Q: The target is the ribonuclease VapC from Streptosporangiaceae: MPCDSGPLIATFDPGDRFHARCTRLLMTWPGRLVIPEPVLGETCNFLRNNVRKGAELEAALLEAVTAHEGDFVVVGPTAEDRQRASQLVRRLVTAPMGYVDATVLAMAERLSITDVATTDAKFVGLAHGVSRITPLAWPFQEYAGWPAQRARIT
The starting design is a 69-residue minibinder: MEEKRLRKRRRIIVEILKEIGILMLDKKDKEKFLKKLEEFKKNEDFMTFEEMDKKLDEILELLEKLYKK

Backbone model:
């Protein structure tokens, strides 16, 4: 499951409204947790600059994702992923989809993965407008009861 | 799903929660939280996923309560 910055930030910040849901999601998700390299950078910068004890939490994150046990898989985007992310950013210059969000979507498209860890409700709406996949945005969709994810069960 | 891989992930997440407790809670609240977390870690091999989810909810509720008080 590709992870966005929101769930990672929420897991390390007990003051985040999604802390409990994201911690449970990351602990219990049966598949591997894939962290795009841009997401790791954005998460580290956010923790260090915006969260209490952020530098120590950044260190804890890096220890967790570099552990040899392979629970978290940090993956760089391919040249194809970056080309697709560029197209998405260009198409959505007036929308709140930056390079990191576009990279997550590009990687999910290439891998044909629909399950995405994000706390951003806009991710699903923007992806629907420009992508053939309709991401299931965990844990936000479960919380919000997002109706679009049920339209294609048939 | 590999049971060993998921157990290793649980251990990593438990260490993250431990680090949060150490960094963010005062001494008495830290001790209370870390004791609860150690009980979870000690018993994880003897719990079903349902029992584990319930214990995790208790731990996370405690952390939120102690952090926000």
């Amino acid at each position: 499951m590709p992870c966005d910055s929101g769930p990672l930030i929420a897991t390390f910040d007990p003051g985040d409204r999604f802390h409990a849901r994201c911690t449970r999601l990351l602990m219990t998700w049966p598949g591997r947790l894939v962290i795009p390299e841009p997401v790791l950078g954005e998460t580290c910068n956010f923790l260090r600059n915006n969260v209490r004890k952020g530098a120590e939490l950044e260190a804890a994150l890096l220890e967790a994702v570099t552990a040899h046990e392979g629970d978290f898989v940090v993956v760089g985007p391919t040249a194809e992923d970056r080309q697709r992310a560029s197209q998405l950013v260009r198409r959505l210059v007036t929308a709140p989809m930056g390079y990191v969000d576009a990279t997550v979507l590009a990687m999910a498209e290439r891998l044909s993965i629909t399950d995405v860890a994000t706390t951003d409700a806009k991710f699903v709406g923007l992806a629907h407008g420009v992508s053939r996949i309709t991401p299931l945005a965990w844990p936000f969709q479960e919380y919000a009861g997002w109706p679009a994810q049920r339209a294609r069960i048939t | 799903m590999e049971e060993k891989r998921l157990r290793k992930r649980r251990r990593i997440i438990v260490e993250i929660l431990k680090e949060i407790g150490i960094l963010m809670l005062d001494k008495k609240d830290k001790e209370k939280f870390l004791k609860k977390l150690e009980e979870f870690k000690k018993n994880e091999d003897f719990m079903t996923f349902e029992e584990m989810d319930k214990k995790l909810d208790e731990i996370l509720e405690l952390l939120e309560k102690l952090y926000k008080k």
Where do they meet?

A: The binder's first and third helices lie across a largely helical site. The target offers nonpolar surface at Phe12, Pro14, Leu26, Met27, Leu57 and Phe72, charges at Arg24 and Asp71, and exposed backbone from Leu26 to Gly31. All structures and binding effects here are computed, not measured. Each design is compared with the reference, the best so far, initially the starting sequence.

Q: What's I13V+I20W+L60H likely to do to binding?

A: Likely diminish it. The binder's shorter Val13 trades target Leu26 for Thr23, and Trp20 trades Phe12 for Leu57. His60 hydrogen-bonds to target His19 but leaves Ala20 and Thr23. The new contacts apparently don't repay the lost packing.

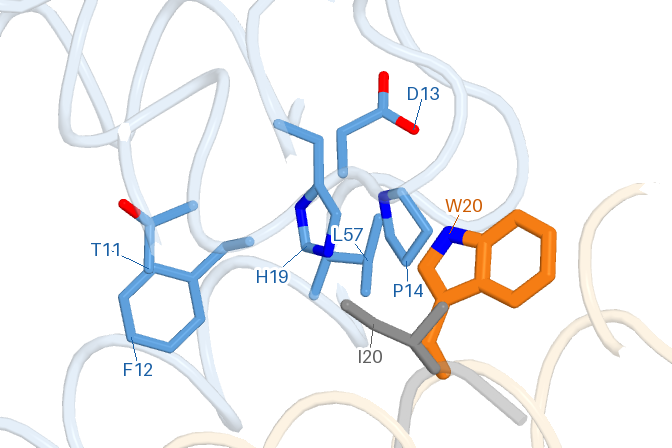
I20W near target Phe12, Pro14 and Leu57, with the old side chain gray, the new one orange and target residues blue. These views use one predicted model apiece and draw its polar contacts as dashes; the text follows the consensus of the predictions, so the two can differ.

Q: What is the expected binding outcome of L17R+I20V?

A: Probably much diminished binding. Binder Arg17 keeps target Thr23 and hydrogen-bonds to His19, while Val20 still meets Phe12 and Pro14. The contacts don't explain so large a drop, though putting a charge beside a nonpolar patch may be costly.

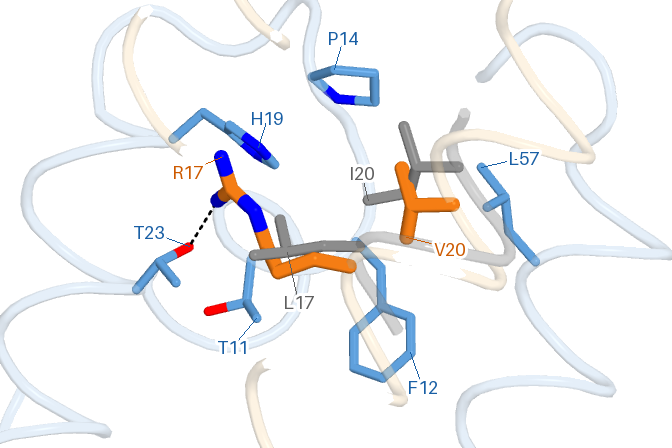
I20V and L17R near target Phe12, Pro14, His19 and Thr23.

Q: Does R5L+Y67F reduce the binder's affinity for the target?

A: Yes, predicted affinity decreases. Binder Leu5 cannot make arginine's hydrogen bond to the target's Pro30 backbone and finds no steady partner. Phe67 rests against target Pro14 and Gly15 as tyrosine does, but without a hydroxyl. Either loss could matter.

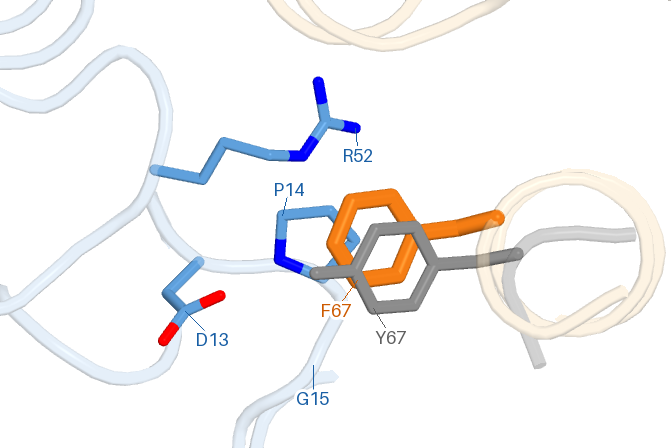
Y67F beside target Pro14 and Gly15.

Q: What consequence does E19F+D53N have for binding?

A: Modelled binding becomes weaker. Binder Phe19 makes fuller contact with target Ala60, but neutral Asn53 gives up the salt bridge to target Arg24 and only grazes Arg24 and Thr28. The charge pair may be missed because so little replaces it.

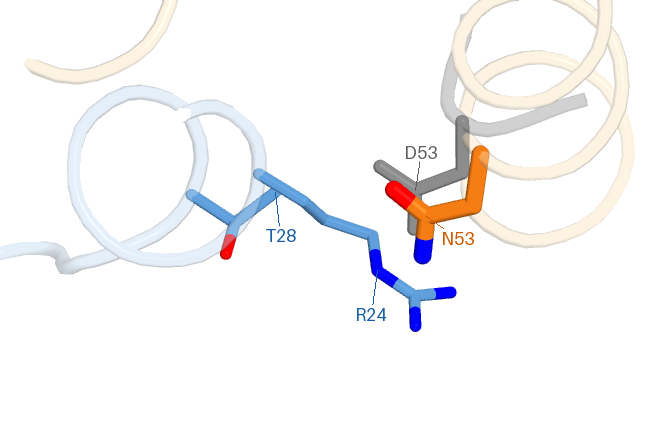
D53N near target Arg24 and Thr28.

Q: Good or bad for binding: L23S+L63A+Y67R?

A: Very bad, by prediction. Binder Ser23 leaves target Glu56 and Leu57 for Lys53, and Ala63 loses Pro14 and hardly reaches His19. Arg67 adds a hydrogen bond to the target's Pro14 backbone, but stripping away leucine surface plausibly costs more.

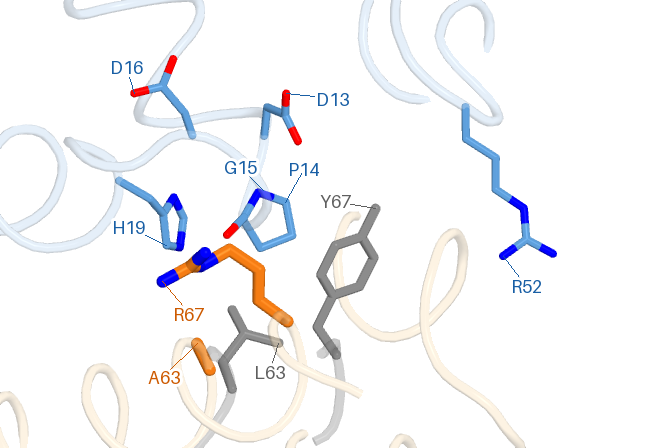
Y67R and L63A around target Pro14, Gly15 and His19.

Q: Any binding benefit from I13M+I16F?

A: None. It's predicted to be a large liability. Binder Met13 keeps target Met27 but swaps Leu26 for Phe72, while Phe16 keeps Phe12 but swaps Ala64 for Ala60. The branched isoleucines may fit this central surface better than a flexible chain and a rigid ring.

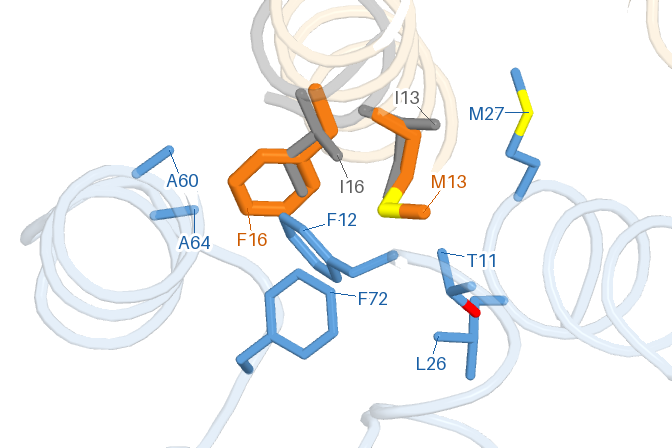
I16F and I13M among target Phe12, Leu26, Met27, Ala60, Ala64 and Phe72.

Q: What's K8H+I16L likely to do?

A: Likely weaken binding. Binder Lys8 only brushes target Asp71, and His8 has no lasting contact. Leu16 retains target Phe12 but loses Ala64. Leucine and isoleucine are the same size, so shape may matter here.

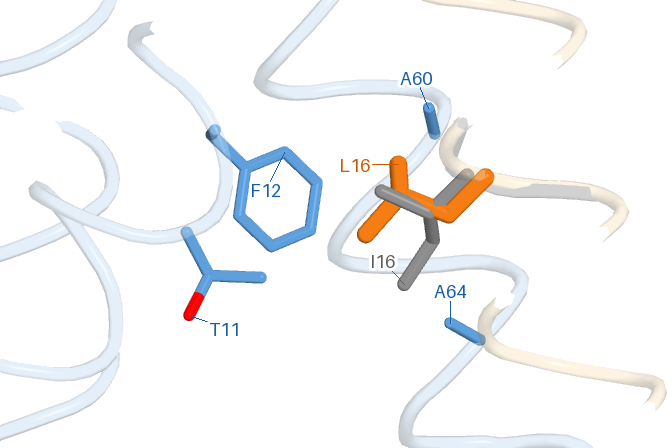
I16L near target Phe12 and Ala64.

Q: What outcome is expected for I13L+L17R?

A: Probably far weaker binding. The binder has no reliable placement, so the old contacts, Ile13 with target Leu26 and Met27 and Leu17 with Thr23, have no new ones to compare against. Both designs containing Arg17 fare very poorly, which casts suspicion on it without isolating it.

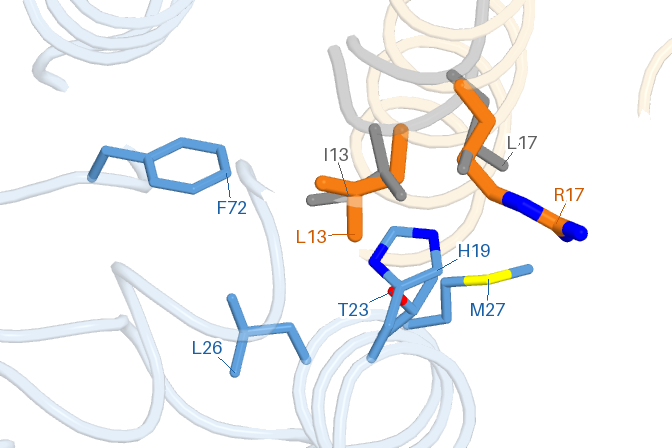
I13L and L17R with target Thr23, Leu26 and Met27.

Q: Does L17Y+L23A+M24Q reduce affinity?

A: Yes, computed affinity falls. Binder Tyr17 keeps target Thr23, and Ala23 still meets Glu56 and Leu57 with a smaller side chain. Gln24 adds a hydrogen bond to the target's Arg52 backbone but loses methionine's packing against Arg52 and Leu57. This end seems to need nonpolar bulk.

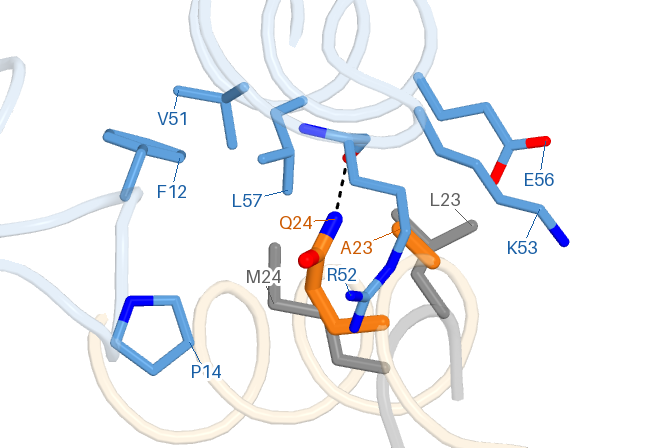
M24Q and L23A near target Pro14, Arg52, Glu56 and Leu57.

Q: What consequence does R5E+R10Y have?

A: Essentially none; predicted binding is unchanged. Binder Glu5 drops the hydrogen bond to the target's Pro30 backbone, while Tyr10 lies against Met27 as arginine does. Binder Glu15 also picks up a hydrogen bond to target His68. The Pro30 bond looks dispensable, or its loss is offset.

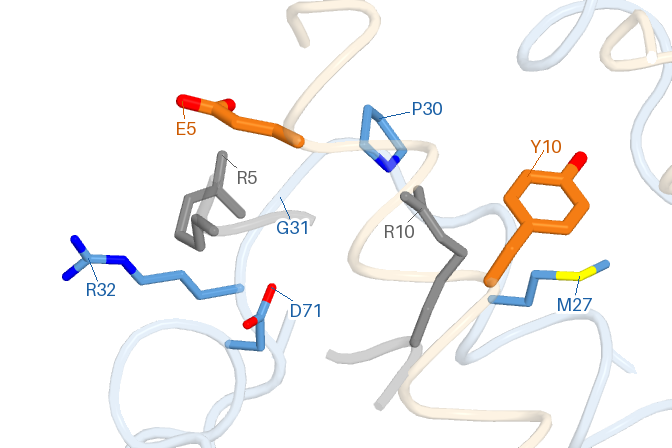
R10Y and R5E near target Met27 and Pro30.

Q: Good or bad: K8N+E19L?

A: Neither, as modelled. Binder Asn8 hydrogen-bonds to target Asp71 and Leu19 settles against Ala60, where the old residues make only glancing contact. These additions at the edge of the interface seem to count for little.

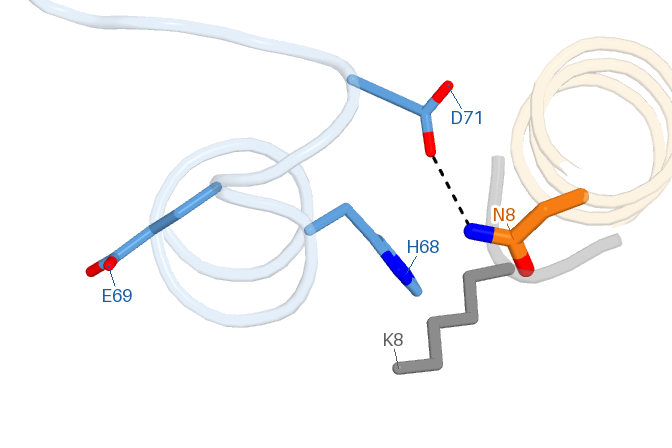
K8N beside target Asp71.

Q: Any benefit from R5M+R9K+L60F?

A: No, a large predicted loss. Binder Arg9 hydrogen-bonds to the backbone of target Leu26, Trp29 and Gly31. Lys9 keeps only the Gly31 bond and also loses Leu33 and Asp71. Met5 scarcely reaches target Pro30, while Phe60 adds Met27. Lysine preserves the charge, so arginine's broad, hydrogen-bonding guanidinium group is plausibly what is missed.

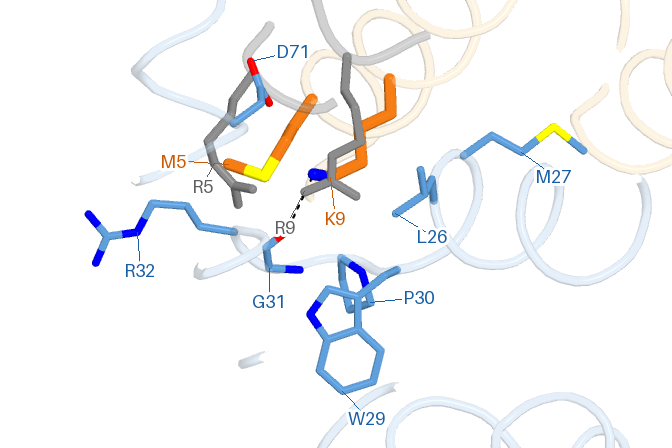
R9K and R5M near target Leu26, Trp29, Pro30, Gly31 and Asp71.

Q: What's M24Y+D53I likely to do to binding?

A: Likely enhance it, and this design becomes the reference. Binder Tyr24 keeps target Pro14, Arg52 and Leu57, adds Lys53, and hydrogen-bonds to the Arg52 backbone. Ile53 trades the salt bridge with target Arg24 for packing against Thr28, so that bridge is not essential. Elsewhere, binder Arg5 pairs with target Asp71 and Arg9 reaches Phe72. Broader packing may explain the gain, but neither change can take sole credit.

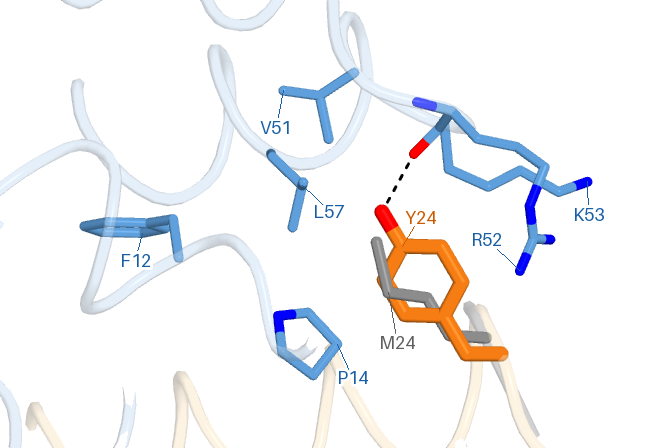
M24Y among target Pro14, Arg52, Lys53 and Leu57.

Q: What is the expected outcome of L17F+D57S?

A: Probably diminished binding. Binder Phe17 keeps target Thr23 and adds His19, while Ser57 loses the salt bridge that Asp57 makes with target Arg24 in this reference. Either the ring fits poorly or serine is an inadequate substitute.

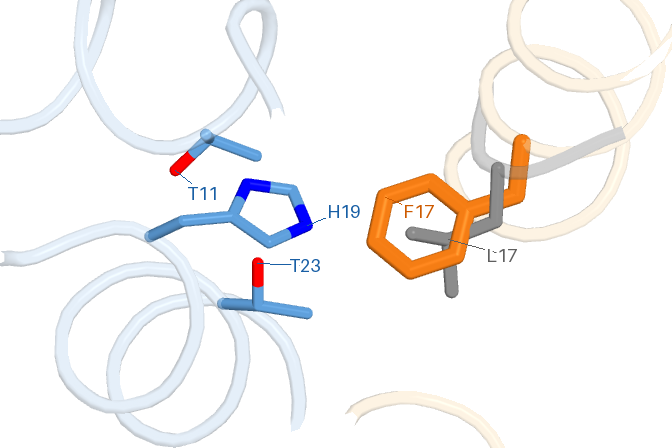
L17F near target His19 and Thr23.

Q: Does K8A+I12T+D57N reduce affinity?

A: No, predicted affinity increases, making this the new reference. Binder Ala8 skims target Glu69 and Gly70, and the smaller Thr12 retains Ala64 and Phe72. Binder Ile16 now reaches Phe72 too, though Leu17 slips off Thr23. The contacts give no clear cause. Asn57 also gives up the salt bridge to target Arg24, which shifts suspicion in the previous design toward Phe17.

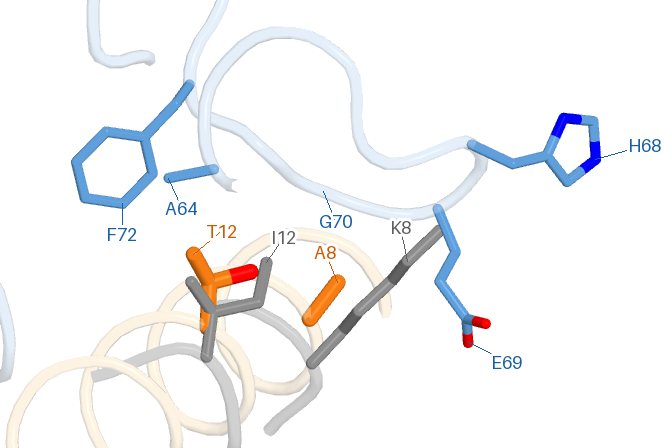
I12T and K8A near target Ala64, Glu69, Gly70 and Phe72.

Q: What consequence does R10L+Y24L have?

A: Binding is predicted to weaken. Binder Leu10 still touches target Met27 but cannot hydrogen-bond to its backbone. Leu24 loses target Leu57 and tyrosine's side-chain bond to the Arg52 backbone. Binder Arg9, Ile13 and Ile16 all lose target Phe72, suggesting the helix sits differently.

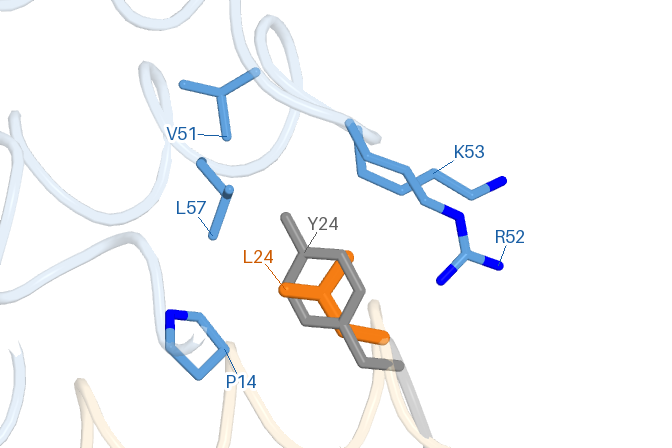
Y24L near target Pro14, Arg52, Lys53 and Leu57.

Q: Good or bad for binding: R9P+F49W?

A: Bad, according to the prediction. Binder Pro9 forfeits arginine's backbone hydrogen bonds and its salt bridge with target Asp71, and proline tends to disrupt helices. Binder Arg10 takes over the bonds to target Leu26 and Trp29, perhaps cushioning the loss. Trp49 keeps target Thr28 and exchanges Pro147 for Trp146.

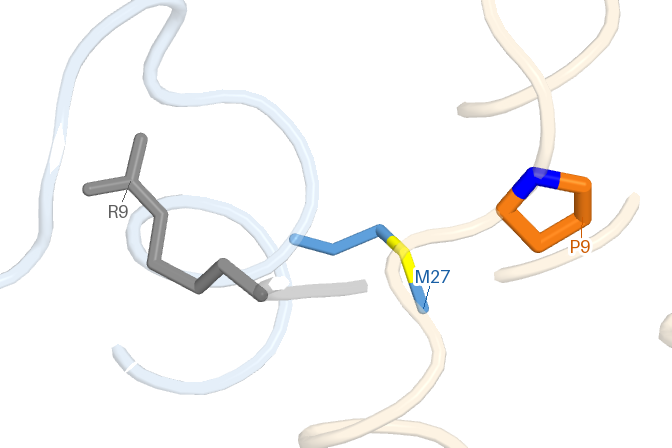
R9P near target Met27, with the old binder laid onto the new pose.

Q: Any binding benefit from R10L+I16F+L23E?

A: None, and the predicted harm is large. Binder Leu10 again lacks the bond to the target's Met27 backbone. Phe16 leaves target Phe72 for Leu57 and Ala60, while binder Tyr24 loses Leu57, possibly crowded out. Glu23 forms a salt bridge with target Lys53 but abandons Glu56 and Leu57.

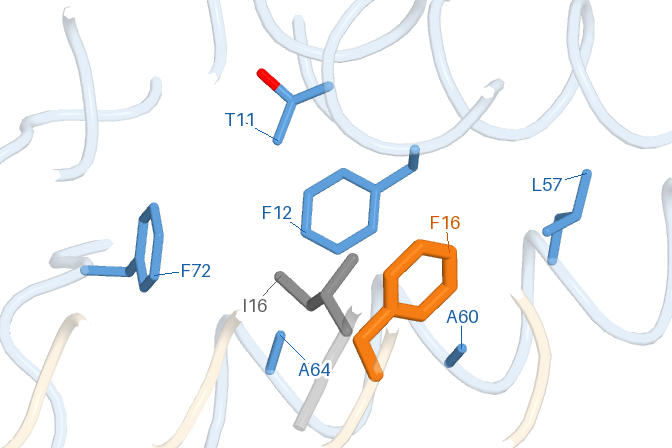
I16F among target Phe12, Leu57, Ala60 and Phe72.

Q: Which design is best overall?

A: The one carrying M24Y+D53I and K8A+I12T+D57N, with a confidently modelled interface and far better predicted binding than the start: MEEKRLRARRRTIVEILKEIGILYLDKKDKEKFLKKLEEFKKNEDFMTFEEMIKKLNEILELLEKLYKK

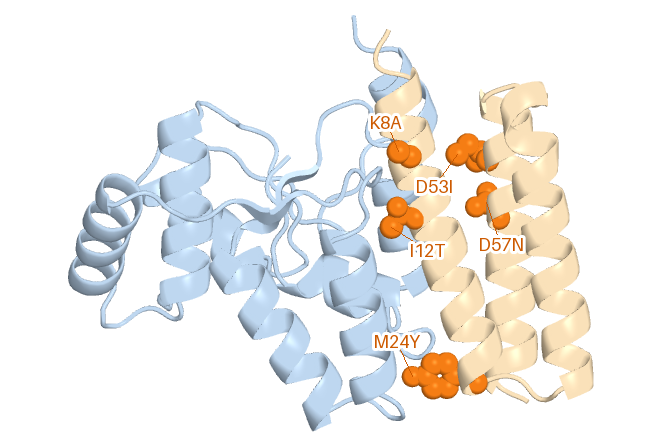
The final complex, with the target pale blue, the binder pale orange and side chains that differ from the start as orange spheres.

Q: What does this target want from a binder?

A: Every design combines changes, so single-position preferences are inferences. The predictions favor binder Arg9 to grip the target backbone at Leu26, Trp29 and Gly31, with Arg5 and Arg10 supporting it at Asp71 and Met27. They favor isoleucines at binder positions 13, 16 and 20 across target Leu26, Met27, Phe72, Phe12 and Pro14. Beyond these, binder Leu23 and Tyr24 cover target Leu57, with tyrosine also bonding to the Arg52 backbone.

On the binder's third helix, they favor nonpolar Ile53 against target Thr28, and Leu60, Leu63 and Tyr67 along the stretch from Pro14 to Thr23. Small residues suit binder positions 8 and 12, and salt bridges to target Arg24 appear optional.

The predictions disfavor replacing binder Arg9, putting arginine or a ring at 17, phenylalanine at 16, and small or charged residues at 23. A new polar contact generally fails to make up for lost nonpolar packing.